# Shaping a minibinder for a DUF1027 domain-containing protein

A phenylalanine on a loop, with an aromatic ring that a partner could cover, is the landmark of this site. The target is a DUF1027 domain-containing protein from the Terrabacteria group, possibly just one domain of it, and the binder is a helical miniprotein of 64 residues.

Target sequence: MEQNNLVFEVDGTIYELVYNFKDAFQKETFEEKLVDVLKNKPYIVGDISHEKLRLTGFILTKDNNNPKNINNLEDYILEYCNFGAPFFVVKKRNS

Starting binder: MSRIERLLRRLLASGIEDEQELIDLGRMFIVVRKEAGGVSEEEAERFYEYAKRRIREFFERRRQ

This is the structural model for those sequences.
């Protein structure tokens, strides 16, 4: 059996939970925080600080200087999240 | 500059002192790049093994 990523639906959009550090992901809170501008992003990263979920949209681009390039995620996590904070990454499925 | 070297620099400068936690985070960032289509499965495996070795060497030097 291959890697079993959680696949789920919110308002007709299919998402895949690509990574879940320290069990950060809860679908209910994700849906609560998922605002319309984030629904247009191919990647959504959630991190938990002081028991509050923050969602941030990311893209895949060849511009490696773009701080919202998913290929620069380590900069975001290591710079803007508490050390060891739970976080998750979801990928929007269906182009 | 190699993306794996940039990743390692950020991880080792992070202030995280748990060797296994850094290895797990390094693996996660490489997995995300693979899932995003930025590296192949073969490249991801090579990057992970290299990152793991560099992190272990870093902590070995600090333990003397």
């Amino acid at each position: 059996m291959e890697q079993n990523n959680l696949v789920f639906e919110v308002d007709g959009t299919i998402y895949e939970l690509v990574y879940n550090f320290k069990d950060a992901f809860q679908k209910e809170t994700f849906e609560e925080k998922l605002v319309d501008v984030l629904k247009n992003k191919p990647y959504i990263v959630g991190d938990i600080s002081h028991e509050k979920l923050r969602l941030t949209g990311f893209i895949l681009t060849k511009d490696n200087n773009n701080p919202k390039n998913i290929n620069n995620l380590e900069d975001y996590i290591l710079e803007y999240c508490n050390f060891g904070a739970p976080f998750f990454v979801v990928k929007k499925r269906n182009s | 500059m190699s993306r794996i070297e940039r990743l390692l620099r950020r991880l080792l400068a992070s202030g995280i002192e748990d060797e296994q936690e850094l290895i797990d985070l390094g693996r996660m960032f490489i997995v995300v790049r693979k899932e995003a289509g930025g590296v192949s499965e073969e490249e991801a495996e090579r990057f992970y093994e290299y990152a793991k070795r560099r992190i272990r060497e870093f902590f070995e030097r600090r333990r003397q």

All structures and binding effects here are computed, and none is measured. Each variant adds mutations to the current lead, the best binder so far. At first that is the starting design, which has no reliable placement on the target.

## 1. Ile4Leu + Arg33Trp + Glu35Ala

Q: The binder's Ile4, in helix 1, and Arg33 and Glu35, in helix 2, have no assignable contacts. Are these mutations tolerated without loss of affinity?

A: Yes, predicted affinity is about unchanged, and the lead stays. Trp33 grazes target Glu74, Ala35 rests on target Val18, and Leu4 finds no lasting partner.

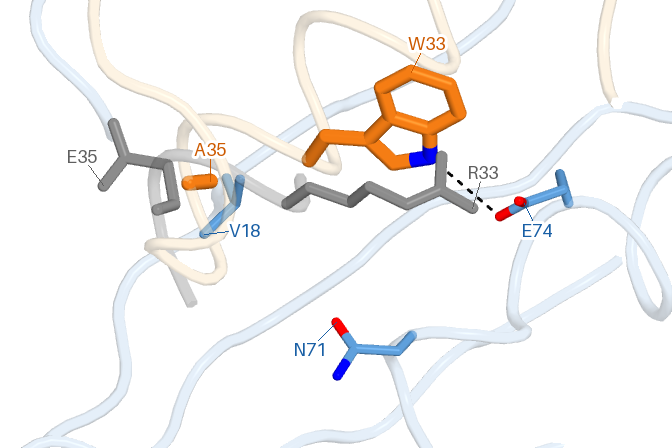
Arg33Trp + Glu35Ala near target Val18, Asn71 and Glu74, with old side chains gray, new ones orange and target residues blue. Each close-up shows one of several predicted models, with close polar atoms joined by dashes; a bond that most other predictions lack is treated as absent in the text.

## 2. Met28Val + Phe29Trp

Q: Compared with the current lead, does a shorter side chain beside a larger ring in helix 2 improve binding?

A: No, predicted binding declines, and both mutations are dropped. With no dependable pose, contacts cannot explain why.

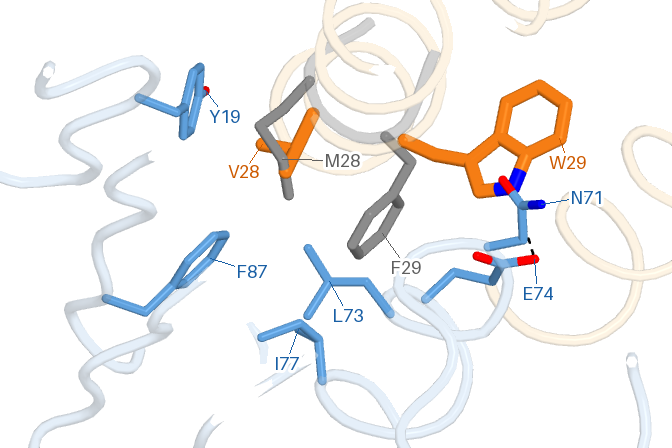
Met28Val + Phe29Trp near target Tyr19, Leu73, Ile77 and Phe87.

## 3. Met28Pro

Q: What is the net effect on binding when the same flexible methionine becomes a rigid proline?

A: A predicted net loss, so the lead stands. The pose remains uncertain. Proline lacks a backbone amide hydrogen and may disturb the helix.

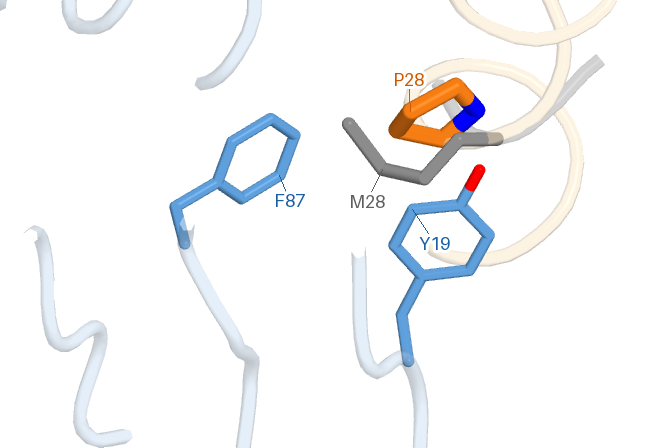
Met28Pro near target Tyr19 and Phe87.

## 4. Ile16Leu + Arg33Met + Ala36Ile

Q: This variant alters a binder loop and makes helix 2 more hydrophobic. Is it an improvement or a regression?

A: Neither; modelled binding is on par, and nothing is kept. The added hydrophobic surface does not settle the binder into place.

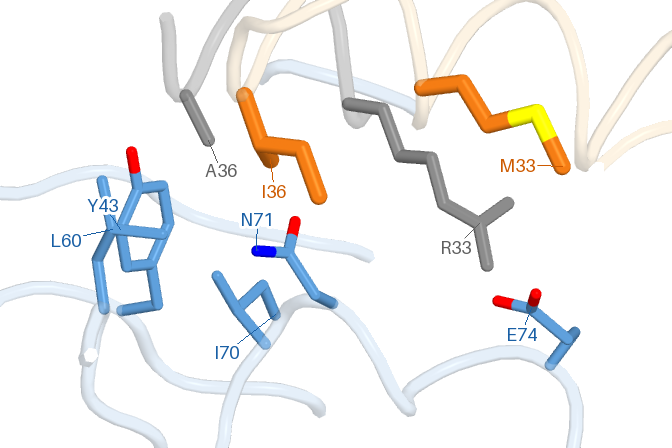
Arg33Met + Ala36Ile near target Tyr43, Ile70, Asn71 and Glu74.

## 5. Arg33Trp + Glu35Ala

Q: Would removing these two helix 2 charges, with Ile4 untouched, make a stronger or a weaker candidate?

A: Neither; it seems equivalent in the prediction. Trp33 lies against target Glu74 and hydrogen-bonds to it. Ala35 meets target Val18, and its backbone hydrogen-bonds to target Lys91. These contacts are apparently not enough, and the lead stays.

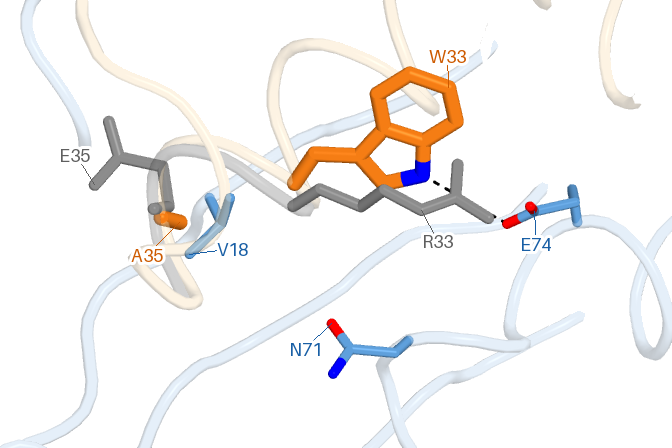
Arg33Trp + Glu35Ala near target Val18, Asn71 and Glu74.

## 6. Arg3Gly

Q: Does removing this positive side chain from helix 1 reduce the binder's affinity?

A: No, computed affinity stays about level. Gly3 makes no consistent contact and is not kept.

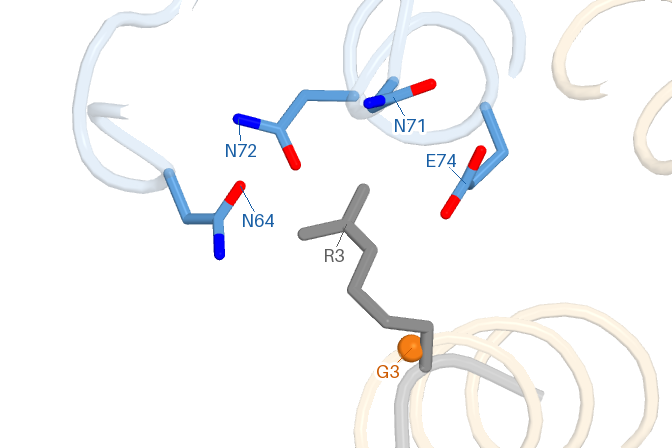
Arg3Gly near target Asn71, Asn72 and Glu74.

## 7. Leu25Tyr + Met28Pro + Arg33Trp

Q: Helix 2, so far without firm contacts in the lead, receives two aromatic residues and a proline. Are they tolerated without loss of affinity?

A: Yes, and predicted affinity even improves greatly, making this the current lead. Tyr25 nestles among target Phe21, Ile77, Leu78, Phe83, Gly84 and Phe87. Pro28 sits against target Tyr19 and Phe87, and Trp33 leans on target Glu74 with a hydrogen bond.

A large ring plausibly suits that aromatic and aliphatic patch. Still, Tyr25 is not tested separately, and Pro28 alone was unfavorable, so the credit belongs to the combination.

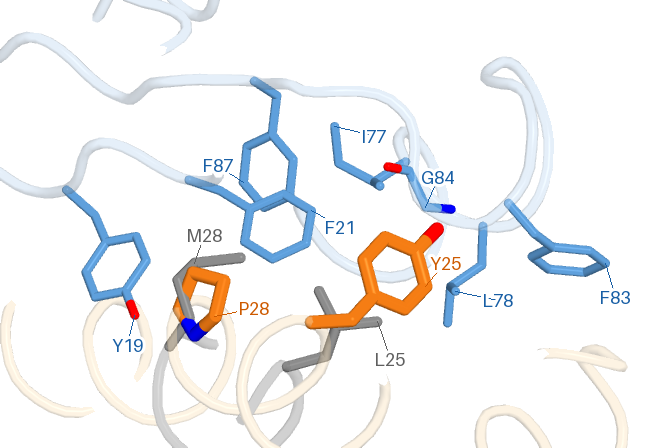
Leu25Tyr + Met28Pro near target Tyr19, Phe21, Leu78, Phe83 and Phe87.

## 8. Arg27Lys + Glu35Ser

Q: In helix 2, Arg27 touches target Met1 and Tyr19 and hydrogen-bonds to Met1's backbone. Glu35 touches target Val18 and forms a salt bridge with target Lys91, but lies near target Glu16. Does replacing both improve on the current lead?

A: Yes, predicted binding improves, and both are kept. Lys27 retains the packing. Ser35 still touches Val18, hydrogen-bonds to target Tyr43, and bonds through its backbone to Tyr43 and Lys91. Relief from repulsion by Glu16 may help, although binder Glu21 loses its salt bridge to target Lys22.

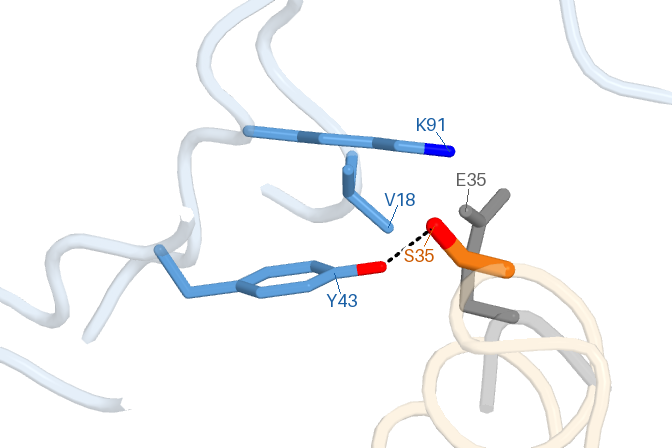
Glu35Ser near target Val18, Tyr43 and Lys91.

## 9. Pro28Met + Trp33Arg + Ser35Glu

Q: Pro28 touches target Tyr19, Phe21 and Phe87, Trp33 bonds to target Glu74, and Ser35 to target Tyr43 and Lys91. What is the net effect of restoring the starting residues?

A: A large predicted loss, and the variant is discarded. The binder no longer has a reliable pose, so Tyr25 apparently needs support from at least part of this group.

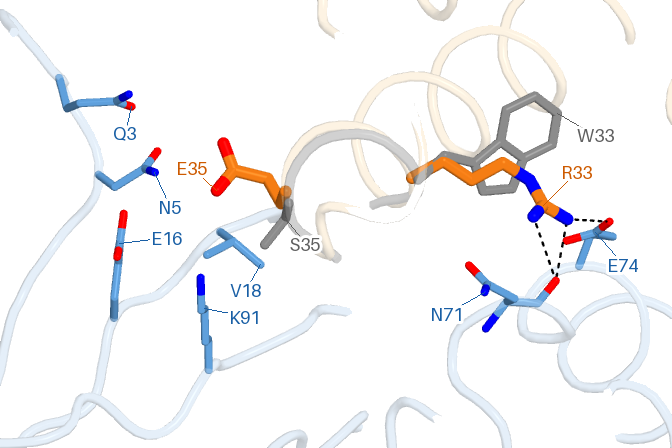
Trp33Arg + Ser35Glu near target Glu16, Val18, Glu74 and Lys91.

## 10. Gly38Ala

Q: Gly38, in the loop after helix 2, has no regular partner on the target. Is alanine an improvement or a regression?

A: A predicted improvement, and it joins the lead. Ala38 only brushes target Asn71, while binder Glu21 regains its salt bridge to target Lys22. So light a touch explains little; alanine may also stiffen the loop.

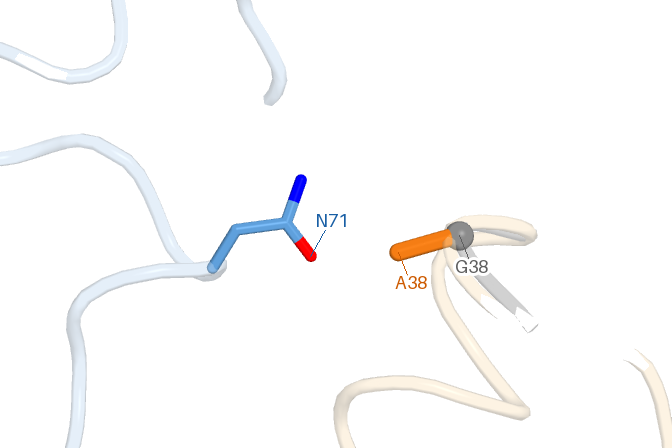
Gly38Ala near target Asn71.

## 11. Arg3Thr + Ala36Leu + Glu45Arg

Q: Arg3 hydrogen-bonds to the backbone of target Asn71, and Ala36 skims target Tyr43, Leu60, Ile70 and Asn71. Glu45, in helix 3, touches target Met1 and bonds to its backbone. Would replacing all three make a stronger or a weaker candidate?

A: Much weaker, the prediction suggests, so the lead holds. Thr3 and Arg45 disengage, Leu36 presses on Tyr43 and Ile70, and binder Lys27 leaves target Met1 and Tyr19. Lost hydrogen bonds or crowding could each be responsible.

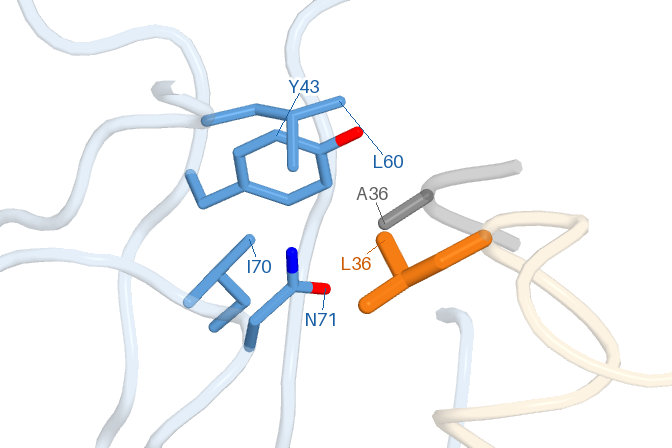
Ala36Leu near target Tyr43, Leu60, Ile70 and Asn71.

## 12. Glu21Asp + Glu45Phe

Q: Glu21, in helix 2, pairs with target Lys22, and Glu45 holds target Met1. Does shortening one and making the other aromatic reduce affinity?

A: Yes, predicted affinity falls sharply, and neither is kept. Both new residues lose steady contact, and binder Tyr25 slips off target Ile77 and Leu78. Aspartate may be too short for the salt bridge, and a phenyl ring cannot replace glutamate's hydrogen bond.

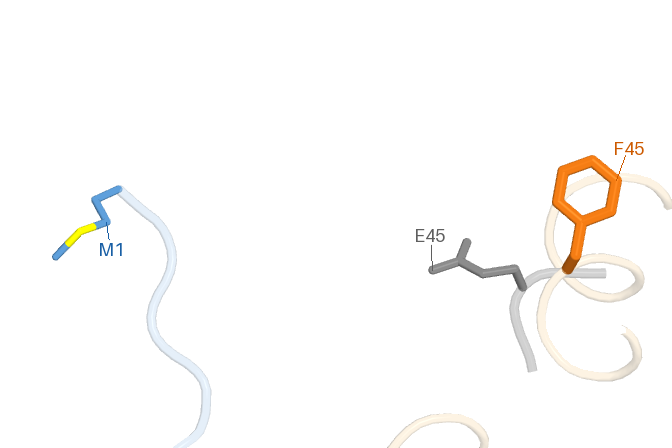
Glu45Phe near target Met1.

## 13. Arg3Lys

Q: Arg3 bonds to the backbone of target Asn71. Is another positive residue tolerated without loss of affinity?

A: Yes, and computed affinity rises, so Lys3 is carried forward. It keeps that bond and adds a salt bridge to target Glu74, a likely source of the gain. Binder Tyr25 also gains a hydrogen bond to the backbone of target Gly84.

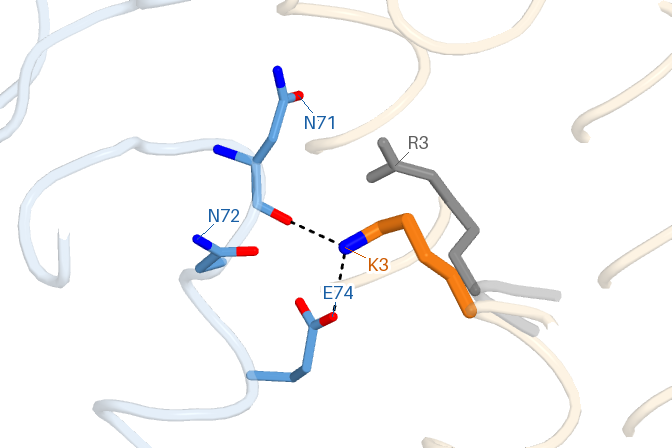
Arg3Lys near target Asn71, Asn72 and Glu74.

## 14. Ala36Gly

Q: Ala36, late in helix 2, lightly touches target Tyr43, Leu60, Ile70 and Asn71. Does removing its methyl group improve binding over the current lead?

A: No, predicted binding declines steeply, and the lead is unchanged. Gly36 grazes only Leu60 and Asn71, while binder Tyr25 loses its bond to target Gly84 and its packing on target Phe87. Added flexibility may shift the helix in this sequence context.

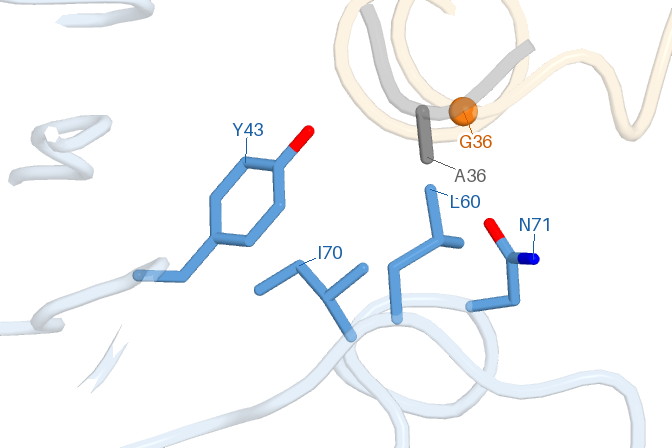
Ala36Gly near target Tyr43, Leu60, Ile70 and Asn71.

## 15. Ala36Gly + Phe47Asp

Q: Ala36 has the same light contacts, and Phe47, in helix 3, has no lasting ones. What is the net effect of mutating them together?

A: A net gain in predicted binding, and both enter the lead. The Gly36 backbone hydrogen-bonds to target Asn71, binder Trp33 and Ala38 close onto that residue, and binder Leu11 reaches target Phe83.

Asp47 makes no steady contact, yet it alone separates this variant from the previous one. It may alter how the binder's helices sit together, but the contacts do not establish that.

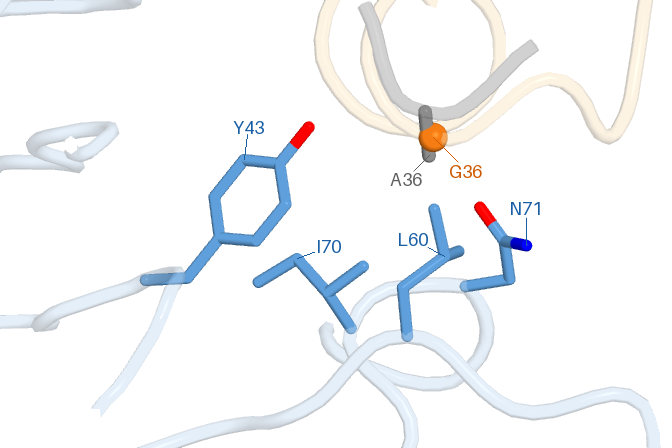
Ala36Gly with target Tyr43, Leu60, Ile70 and Asn71.

## 16. Arg10Ile + Pro28Ala

Q: Arg10, in helix 1, forms a salt bridge with target Asp75 and touches target Leu78. Pro28 rests on target Tyr19 and Phe87. Is replacing both an improvement or a regression?

A: Neither; it is predicted to perform on par, and the lead stays. Ile10 touches target Leu78 and Phe83, perhaps offsetting the lost salt bridge. Ala28 meets the same rings as proline, suggesting that a compact nonpolar residue can suffice.

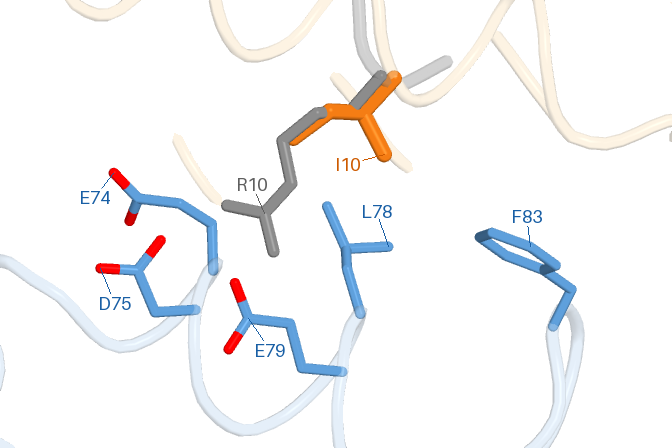
Arg10Ile near target Asp75, Leu78 and Phe83.

## 17. Phe29Leu + Val32Ser

Q: In helix 2, Phe29 lies against target Leu73, Glu74, Ile77 and Phe87, and Val32 against target Ile70, Leu73 and Val89. Would these smaller replacements make a stronger or a weaker candidate?

A: Far weaker by prediction, and they are rejected. No trustworthy pose remains, probably because losing the ring and adding a hydroxyl leaves this largely hydrophobic surface poorly matched.

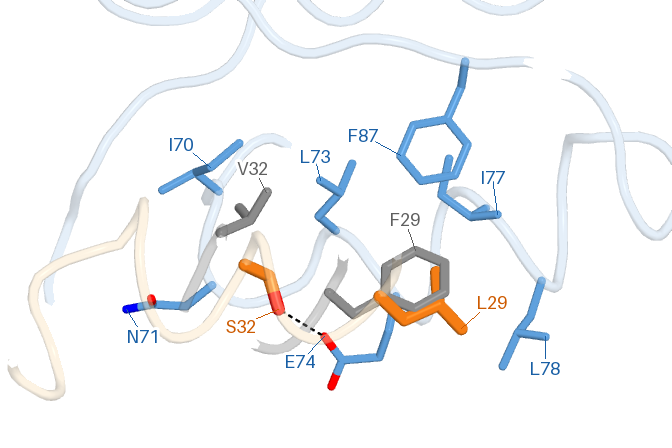
Phe29Leu + Val32Ser near target Ile70, Leu73, Ile77 and Phe87.

## 18. Val32Met

Q: Val32 fits among target Ile70, Leu73 and Val89. Does a longer hydrophobic side chain reduce affinity?

A: Yes, modelled affinity drops greatly, so valine stays. Met32 keeps Ile70 and Val89 but trades Leu73 for target Val18, and binder Leu11 and Leu22 come off target Phe83. The extra length may displace the binder.

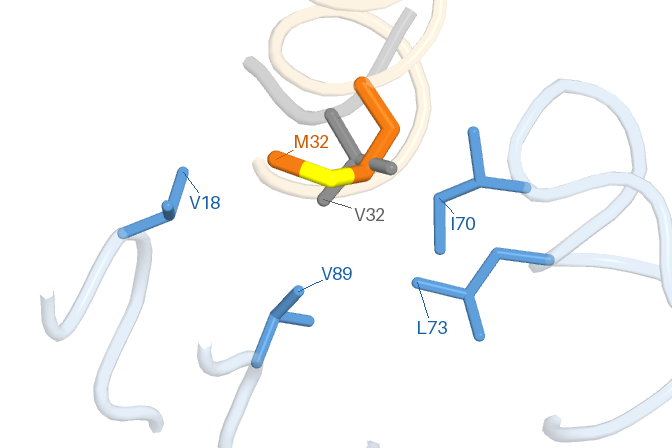
Val32Met near target Val18, Ile70, Leu73 and Val89.

## 19. Tyr25Glu + Lys27His

Q: Tyr25 covers the patch around target Phe21, Phe83 and Phe87 and bonds to target Gly84. Lys27 lies along target Met1 and Tyr19. Are their replacements tolerated without loss of affinity?

A: No, much predicted affinity is lost, along with any reliable pose, and the lead stands. Placing a negative charge among hydrophobic residues is a likely cause, though His27 may contribute.

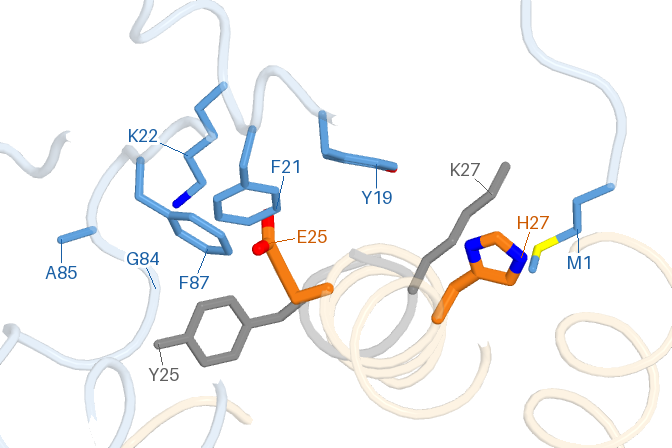
Tyr25Glu + Lys27His laid onto the earlier design's pose, near target Met1, Tyr19, Phe21 and Phe87.

## The resulting binder

The best design is variant 15, predicted to bind far better than the start, with a confidently modelled interface. It carries Arg3Lys + Leu25Tyr + Arg27Lys + Met28Pro + Arg33Trp + Glu35Ser + Ala36Gly + Gly38Ala + Phe47Asp.

Final sequence: MSKIERLLRRLLASGIEDEQELIDYGKPFIVVWKSGGAVSEEEAERDYEYAKRRIREFFERRRQ

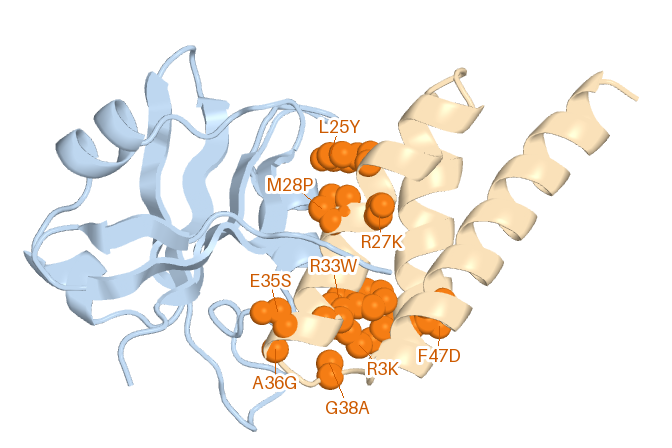
The final complex, with the target pale blue, the binder pale orange and side chains that differ from the start as orange spheres.

## What this target wants from a binder

The predictions favor a helix with a closely fitted hydrophobic face. Binder position 25 offers a tyrosine to the patch around target Phe83 and Phe87, position 28 a compact proline or alanine to target Tyr19, position 29 a phenylalanine to target Leu73 and Ile77, and position 32 a short, branched valine to target Ile70 and Val89.

Around that face, they favor matched polar partners: Lys3 and Trp33 for target Glu74, Ser35 for target Tyr43, and Glu45 for the backbone of target Met1. Of all these preferences, only Lys3 and Val32 are supported by single mutations; the rest are inferred from combinations.

The predictions discourage a longer side chain at binder position 32, as well as combinations that put a charge at 25, shrink 29 and 32, or remove Glu45. Position 36 depends on context: alanine serves, leucine appears only in a much poorer variant, and glycine is favored only alongside Asp47.